User: The target is a putative pterin-4-alpha-carbinolamine dehydratase from Actinomycetota: MADLLNPDALHHSLHELDGWNGTTEQLSKTYEFPDFAAAIAFVDRVAEHAEAMDHHPDIHVRWNKVTLEIASHAAGGVTQECVELARRADAALQRGSADLRDR

The starting antibody Fv is: VH: EVQLVESGGGLVQPGGSLRLSCAASGFDLRNYNMHWVRQAPGKGLEWVASIQPLVTLISYADSVKGRFTISADTSKNTAYLQMNSLRAEDTAVYYCARWVYLPANPRKKNTEDDQDYWGQGTLVTVSS VL: DIQMTQSPSSLSASVGDRVTITCRASQSIYTALAWYQQKPGKAPKLLIYSAKYLASGVPSRFSGSRSGTDFTLTISSLQPEDFATYYCQQELLPPYTFGQGTKVEIK

Predicted complex (target, then binder):
Amino acid sequence: MADLLNPDALHHSLHELDGWNGTTEQLSKTYEFPDFAAAIAFVDRVAEHAEAMDHHPDIHVRWNKVTLEIASHAAGGVTQECVELARRADAALQRGSADLRDR
Amino acid sequence: EVQLVESGGGLVQPGGSLRLSCAASGFDLRNYNMHWVRQAPGKGLEWVASIQPLVTLISYADSVKGRFTISADTSKNTAYLQMNSLRAEDTAVYYCARWVYLPANPRKKNTEDDQDYWGQGTLVTVSS
Amino acid sequence: DIQMTQSPSSLSASVGDRVTITCRASQSIYTALAWYQQKPGKAPKLLIYSAKYLASGVPSRFSGSRSGTDFTLTISSLQPEDFATYYCQQELLPPYTFGQGTKVEIK
Repeated sequence: MADLLNPDALHHSLHELDGWNGTTEQLSKTYEFPDFAAAIAFVDRVAEHAEAMDHHPDIHVRWNKVTLEIASHAAGGVTQECVELARRADAALQRGSADLRDR
Repeated sequence: EVQLVESGGGLVQPGGSLRLSCAASGFDLRNYNMHWVRQAPGKGLEWVASIQPLVTLISYADSVKGRFTISADTSKNTAYLQMNSLRAEDTAVYYCARWVYLPANPRKKNTEDDQDYWGQGTLVTVSS
Repeated sequence: DIQMTQSPSSLSASVGDRVTITCRASQSIYTALAWYQQKPGKAPKLLIYSAKYLASGVPSRFSGSRSGTDFTLTISSLQPEDFATYYCQQELLPPYTFGQGTKVEIK
């Protein structure tokens, strides 16, 4: 079972992340892109990380804006895996593609 | 033609400050990730900081957190690195770069952006 | 932080030689690895991204491969313009660490 972050651990994790909002229940961030194609490309990259981790965000796309909402429904809140997915989503913006399917 | 030109390097005493500039031309800075990478004399490459101007995303190497601030002025198409509390180990050539942006799915690959662009670097020397 | 251990630190080779440089990541980075070439007094140039894909304009004598956390850059037939220093870099998560470099020198 994944362990929920207590409020102090969550606060530390949010300090290390850039632009993420959160409670012990959920992490969220909204990204804005130059156009819809860039937003969809970002969604595709996040999807690859989510599959690799077997941990999936809620994804909302509104034209050039993407909102990610991350929680562990099984654990009932935010776990360390949620924070890791948030970190991977941000990093996906900075280099671009990698094949995340393990070989 | 994509060009990146760094400026603002120089000689500074320990504890001092410098602001590096990276003037971009041939593309809109807002649409790309910009990075600072440094190389101490005779040493290897060290990633320093990154910014995506449209998205609130900034990251730093541990060695510079709290001392350096990366920023961008999209109206001037220029990225900046504000360096405070400088130490001797910060002595390096500082490069700015636009790293390649590639889609995760190869079928959506944009070959027009299939390369990095780097400036020629600006030297920062920190010594008493 | 993800450490990248590159080997060898230097090598001497002749034009036409096959050259192999390796890089090991301290943890899984999937295929999130780039290779760069740097000539004296010049900025680095991207050669390989995502472990195995050639960047635009890079000659086909360069190739990249992966086995787990071990990554290899190969130059199939070394040319005079290939005498340079080569770096790997992990691109999965910040800090985006580089290997310490491999200097390829003319024998």

Where is the site?

Advisor: It spans helices around target residues 38–52 and 84–94, nearby residues including F33 and P34, and the tail from R95 onward. H: and L: mark the antibody's heavy and light chains, each numbered sequentially; unprefixed residues are the target's. All structures and binding effects here are computed, not measured, and may be mistaken.

User: The start is our reference, and it has no reliable pose to read contacts from. Is H:L57D/L:A34G predicted to be enhancing, neutral or detrimental?

Advisor: Detrimental. The pose remains uncertain, so no contact explains it. The start stays the reference.

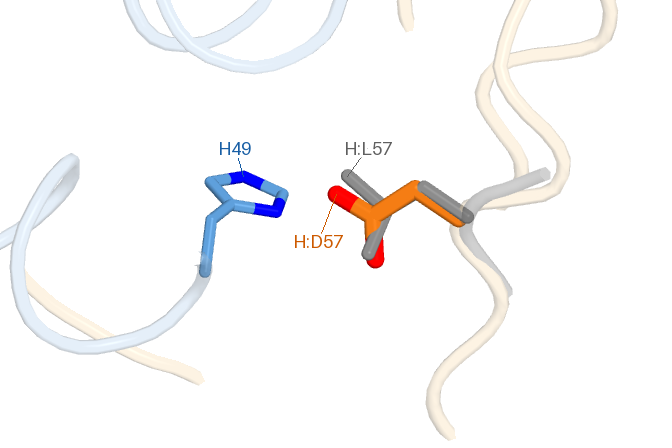
H:L57D near target H49, with old side chains gray, new ones orange and target residues blue throughout. Each close-up shows one of several predicted models, with close polar atoms joined by dashes; the discussion ignores those that don't recur across predictions.

User: How does H:P103I/H:A104F, at two CDR-H3 positions without defined contacts, stack up on predicted binding?

Advisor: Ahead, and it becomes the reference. A credible pose appears, with H:I103 against A41, F42, R45 and L93, and H:F104 against F33 and P34. Together, the larger nonpolar side chains probably anchor the loop on this hydrophobic patch.

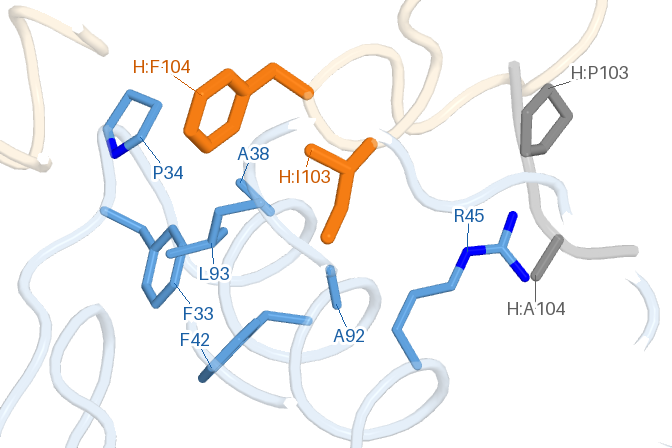
H:P103I/H:A104F with target F33, P34, F42, R45 and L93.

User: L:P94 in CDR-L3 hydrogen-bonds to R87 through its backbone. What does L:P94L do to predicted binding strength?

Advisor: It drops sharply, and the pose becomes unreliable. Proline's ring may hold the backbone in position for that bond.

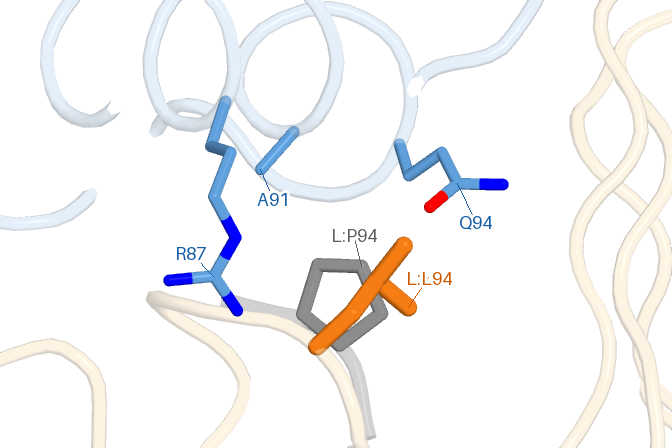
L:P94L with target R87, A91 and Q94.

User: Framework residue L:Y49 grazes R95. Your verdict on L:Y49F: tighter, looser or the same?

Advisor: Much looser in the prediction, with no dependable pose. Only a hydroxyl is removed, and such a faint contact does not explain the loss.

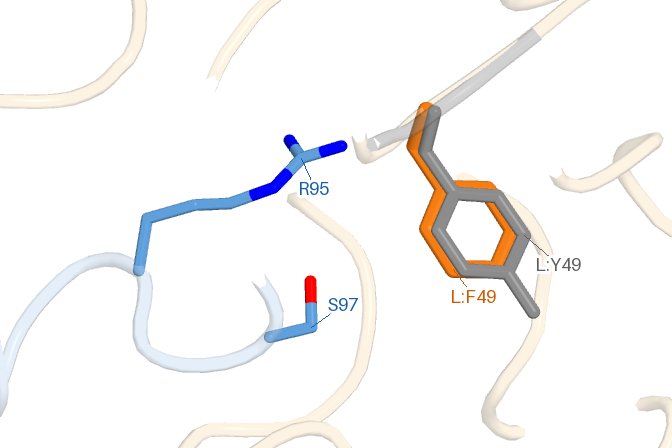
L:Y49F with target R95 and S97.

User: H:L54 in CDR-H2 rests on P34. H:Y101 in CDR-H3 lies against L93 and Q94, hydrogen-bonding to the L93 backbone. Can H:L54G/H:Y101F out-bind the reference?

Advisor: No, it is predicted to fall far short, without a settled pose. Glycine removes a nonpolar side chain and phenylalanine a hydrogen-bonding group; either could be responsible.

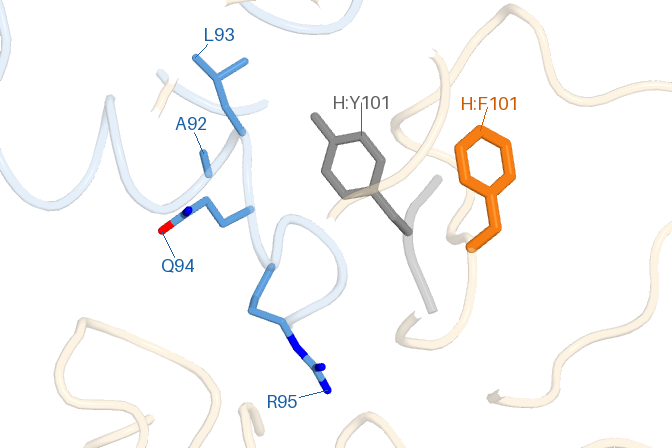
H:Y101F with target A92, L93, Q94 and R95.

User: H:Y101N/L:A32W replaces that same tyrosine and a CDR-L1 alanine that brushes A98. Stronger binder, weaker binder or no change?

Advisor: A much weaker predicted binder, with no trustworthy pose. Tryptophan may crowd the target, but this design cannot separate the two replacements.

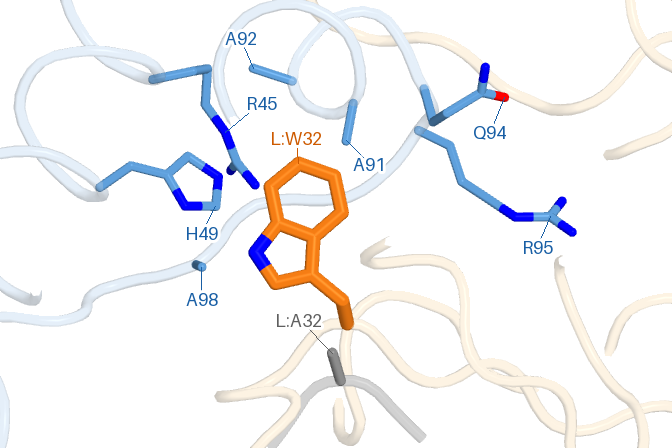
L:A32W with target R45, H49, Q94, R95 and A98.

User: Then classify H:Y101N alone, again replacing the tyrosine on L93 and Q94.

Advisor: Enhancing, as modelled, and it becomes the reference. H:N101 hydrogen-bonds to the backbones of both L93 and Q94, while H:I103 gains contact with F33 and L:Q89 bonds to R95. A short amide seems suited to the exposed backbone at this helix end. The previous loss now points to L:A32W.

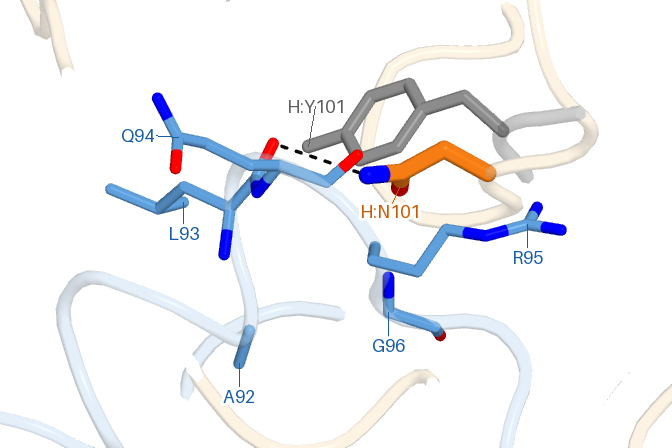
H:Y101N with target A92 through G96.

User: Next door, H:L102 only skims G96. Where does H:L102F stand?

Advisor: Ahead in predicted binding, so it is carried forward. Yet H:F102 has no consistent target contact, and H:I103 loses F33. The contacts leave this gain unexplained.

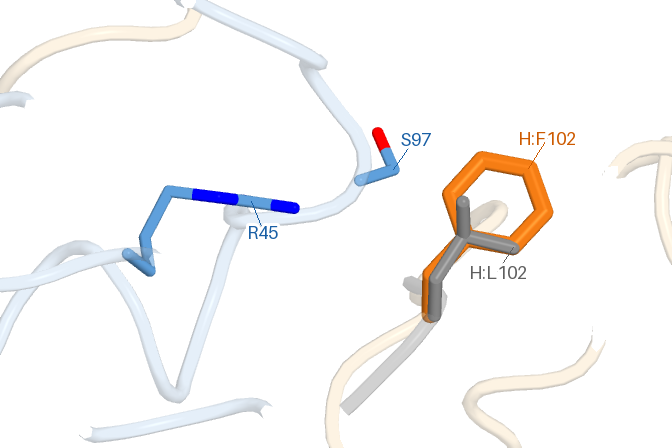
H:L102F with target R45 and S97.

User: L:P94 now lightly touches R87, A91 and Q94. What is the impact of L:P94L in this background?

Advisor: Predicted binding strength again falls steeply, with no clear pose. Since its contacts here are faint, proline probably matters by shaping the loop.

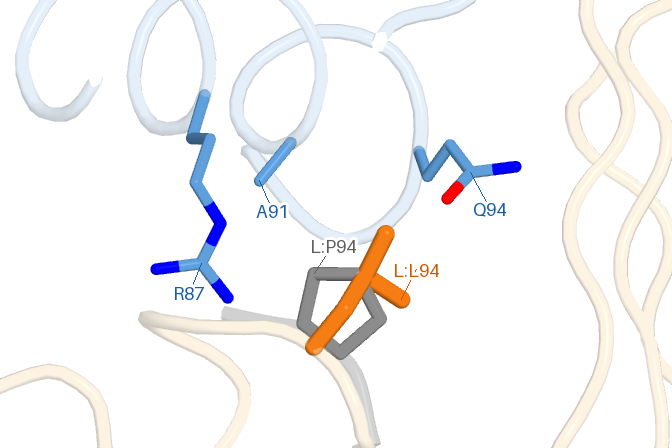
L:P94L with target R87, A91 and Q94.

User: H:F104 sits against F33, P34 and L93, while L:E91 in CDR-L3 packs and forms a salt bridge with R95. Your verdict on H:F104I/L:E91Y?

Advisor: Far looser, by prediction, with no reliable pose. The design gives up both an aromatic ring on the hydrophobic patch and a charge partner for R95, so their shares are unknown.

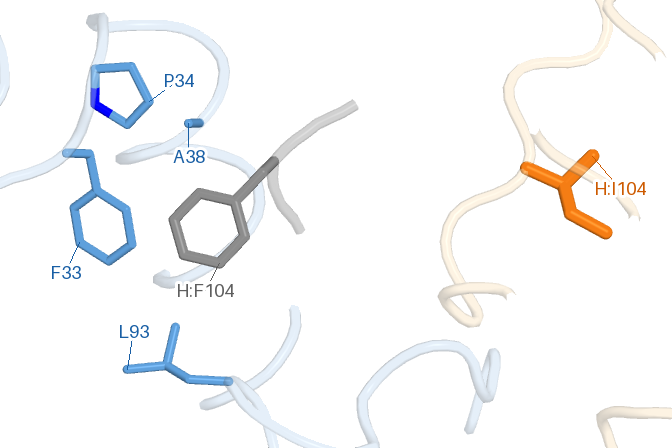
H:F104I with target F33, P34, A38 and L93.

User: H:I58 in CDR-H2 makes a backbone hydrogen bond to D18. Can H:I58T out-bind the reference?

Advisor: No, the prediction is a tie, and the reference stays. Threonine keeps that bond and adds another to D18, and L:R66 bonds to the D102 backbone. Exposed hydrogen bonds may gain little over bonds to water.

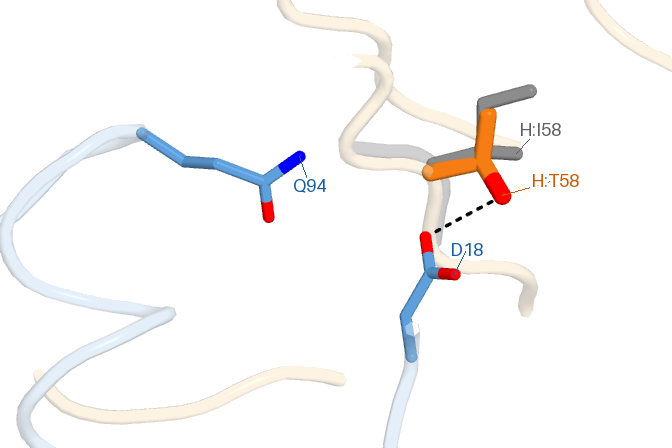
H:I58T with target D18 and Q94.

User: H:V55, in the same loop, grazes E32 and L93. Which bin for H:V55D: stronger, weaker or no change?

Advisor: Predicted to be much weaker, with an uncertain pose. A carboxylate is probably unwelcome between acidic E32 and nonpolar L93.

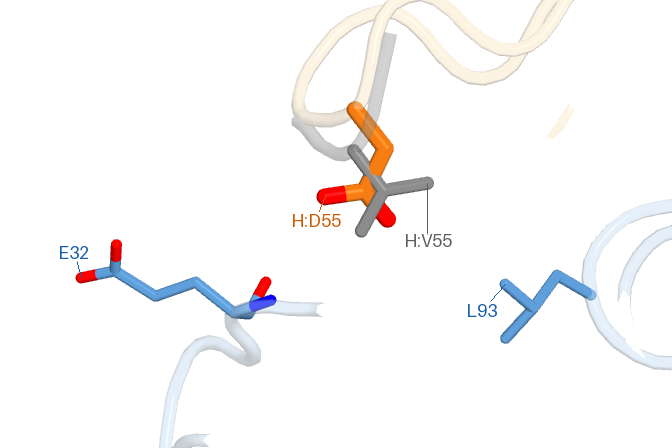
H:V55D with target E32 and L93.

User: H:I51, also in CDR-H2, just reaches Q94. How would you classify H:I51T?

Advisor: Neutral in the models, so it is not kept. Threonine makes no lasting target contact, although H:R107 gains a salt bridge with D35. The position seems peripheral to binding.

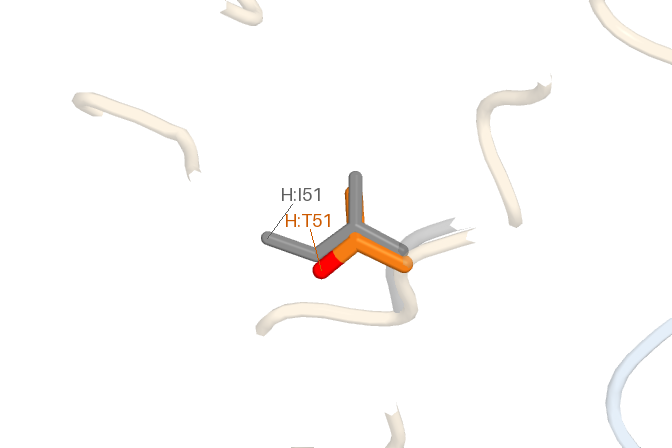
H:I51T, with no target residue near enough to draw.

User: H:I58 has its backbone bond to D18, and H:V100 in CDR-H3 lies against S97 with a backbone bond to it. How does H:I58T/H:V100E compare?

Advisor: It is predicted to be ahead, and both replacements enter the reference. H:T58 keeps the backbone bond, while H:E100 only brushes Q94 and R95. L:S50 bonds to S97 and L:R66 to the D102 backbone, but H:F104 loses P34, and L:Y36 and L:Q89 lose their bonds to R95.

Since H:I58T alone ties, glutamate probably drives the gain, alone or with threonine. Its charge may suit nearby R95, though no salt bridge appears.

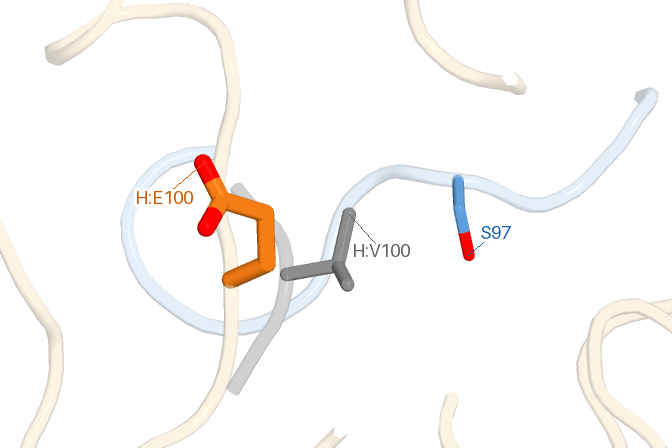
H:V100E with target S97.

User: L:P94 shows its backbone bond to R87 again. What effect does L:P94Y have?

Advisor: Computed binding strength decreases greatly, and no firm pose remains. Like leucine, tyrosine is bulkier and lacks proline's backbone constraint; either difference could disturb the loop.

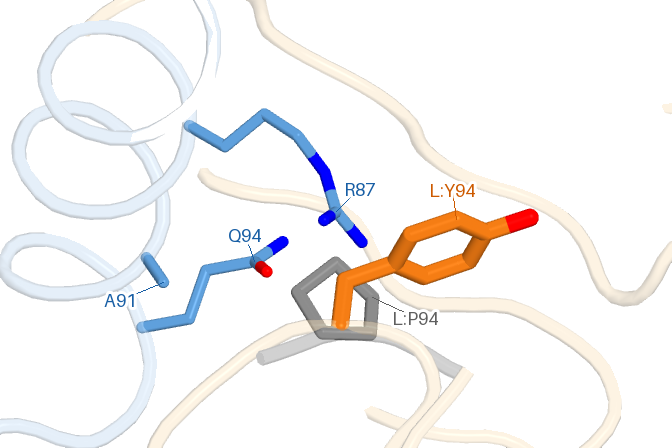
L:P94Y with target R87, A91 and Q94.

User: L:S50 in CDR-L2 hydrogen-bonds to both the side chain and backbone of S97. Is L:S50K tighter, looser or the same?

Advisor: Tighter, as predicted, making it the reference. Lysine keeps the bond to the S97 backbone and trades the other for packing, while H:F102 now rests on R45. The longer side chain probably covers the tail better.

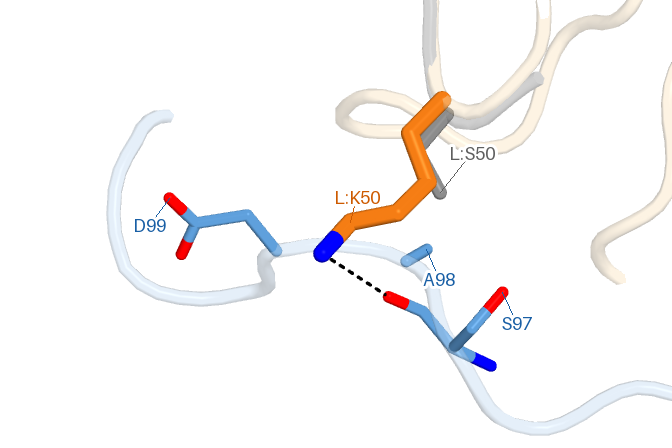
L:S50K with target S97, A98 and D99.

User: With L:K50 lying against S97 and bonded to its backbone, can L:K50R out-bind the reference?

Advisor: No, they are predicted to tie, and lysine stays. Arginine makes the same contacts, suggesting that either long, basic side chain serves.

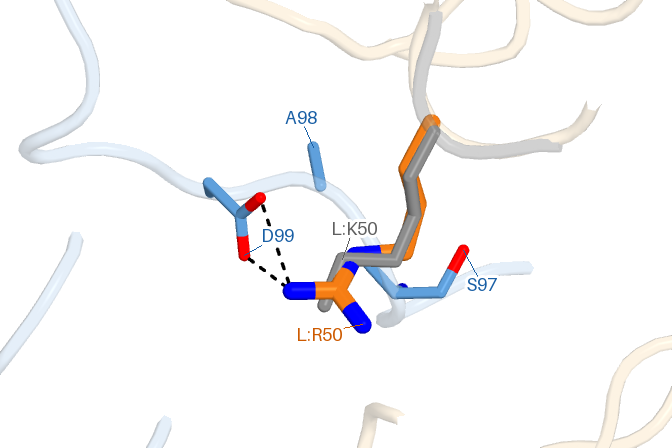
L:K50R with target S97, A98 and D99.

User: Which design is best overall?

Advisor: The one combining H:I58T/H:V100E/H:Y101N/H:L102F/H:P103I/H:A104F/L:S50K. It has a well-defined modelled interface and is predicted to bind far better than the start.

Its sequence is: VH: EVQLVESGGGLVQPGGSLRLSCAASGFDLRNYNMHWVRQAPGKGLEWVASIQPLVTLTSYADSVKGRFTISADTSKNTAYLQMNSLRAEDTAVYYCARWENFIFNPRKKNTEDDQDYWGQGTLVTVSS VL: DIQMTQSPSSLSASVGDRVTITCRASQSIYTALAWYQQKPGKAPKLLIYKAKYLASGVPSRFSGSRSGTDFTLTISSLQPEDFATYYCQQELLPPYTFGQGTKVEIK

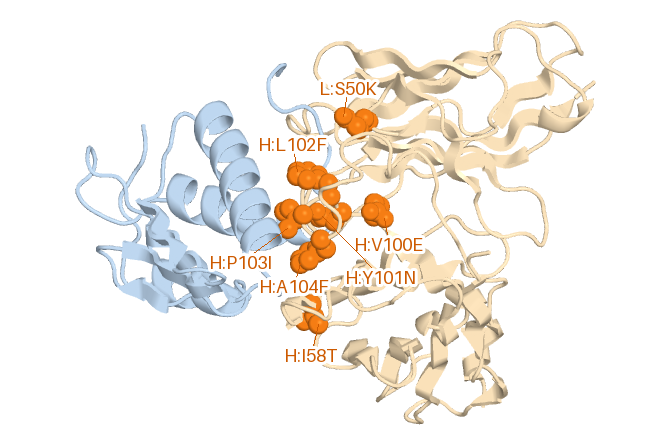
The whole final complex, with the target pale blue, the binder pale orange and side chains that differ from the start as orange spheres.

User: What does this target want from a binder?

Advisor: The predictions favor nonpolar bulk on its hydrophobic patch: H:I103 on A41, F42 and L93, and H:F104 on F33 and L93, flanked by H:L54 and H:V55. Beside these, aromatic H:F102 rests on R45 and G96.

At the helix end and tail, they favor polar partners. The small amide of H:N101 bonds to the backbone of A92, L93 and Q94. R95 packs against H:W99, forms a salt bridge with L:E91 and bonds to the backbone of H:E100. S97 suits lysine or arginine at L:50. Further contacts, untested by replacement, include L:Y30 with R88, L:R66 with D102 and H:K65 with E16.

The predictions also favor keeping L:P94, whose backbone bonds to R87, and L:Y49. They argue against aspartate at H:55, probably tryptophan at L:32, and the pairs H:L54G/H:Y101F and H:F104I/L:E91Y.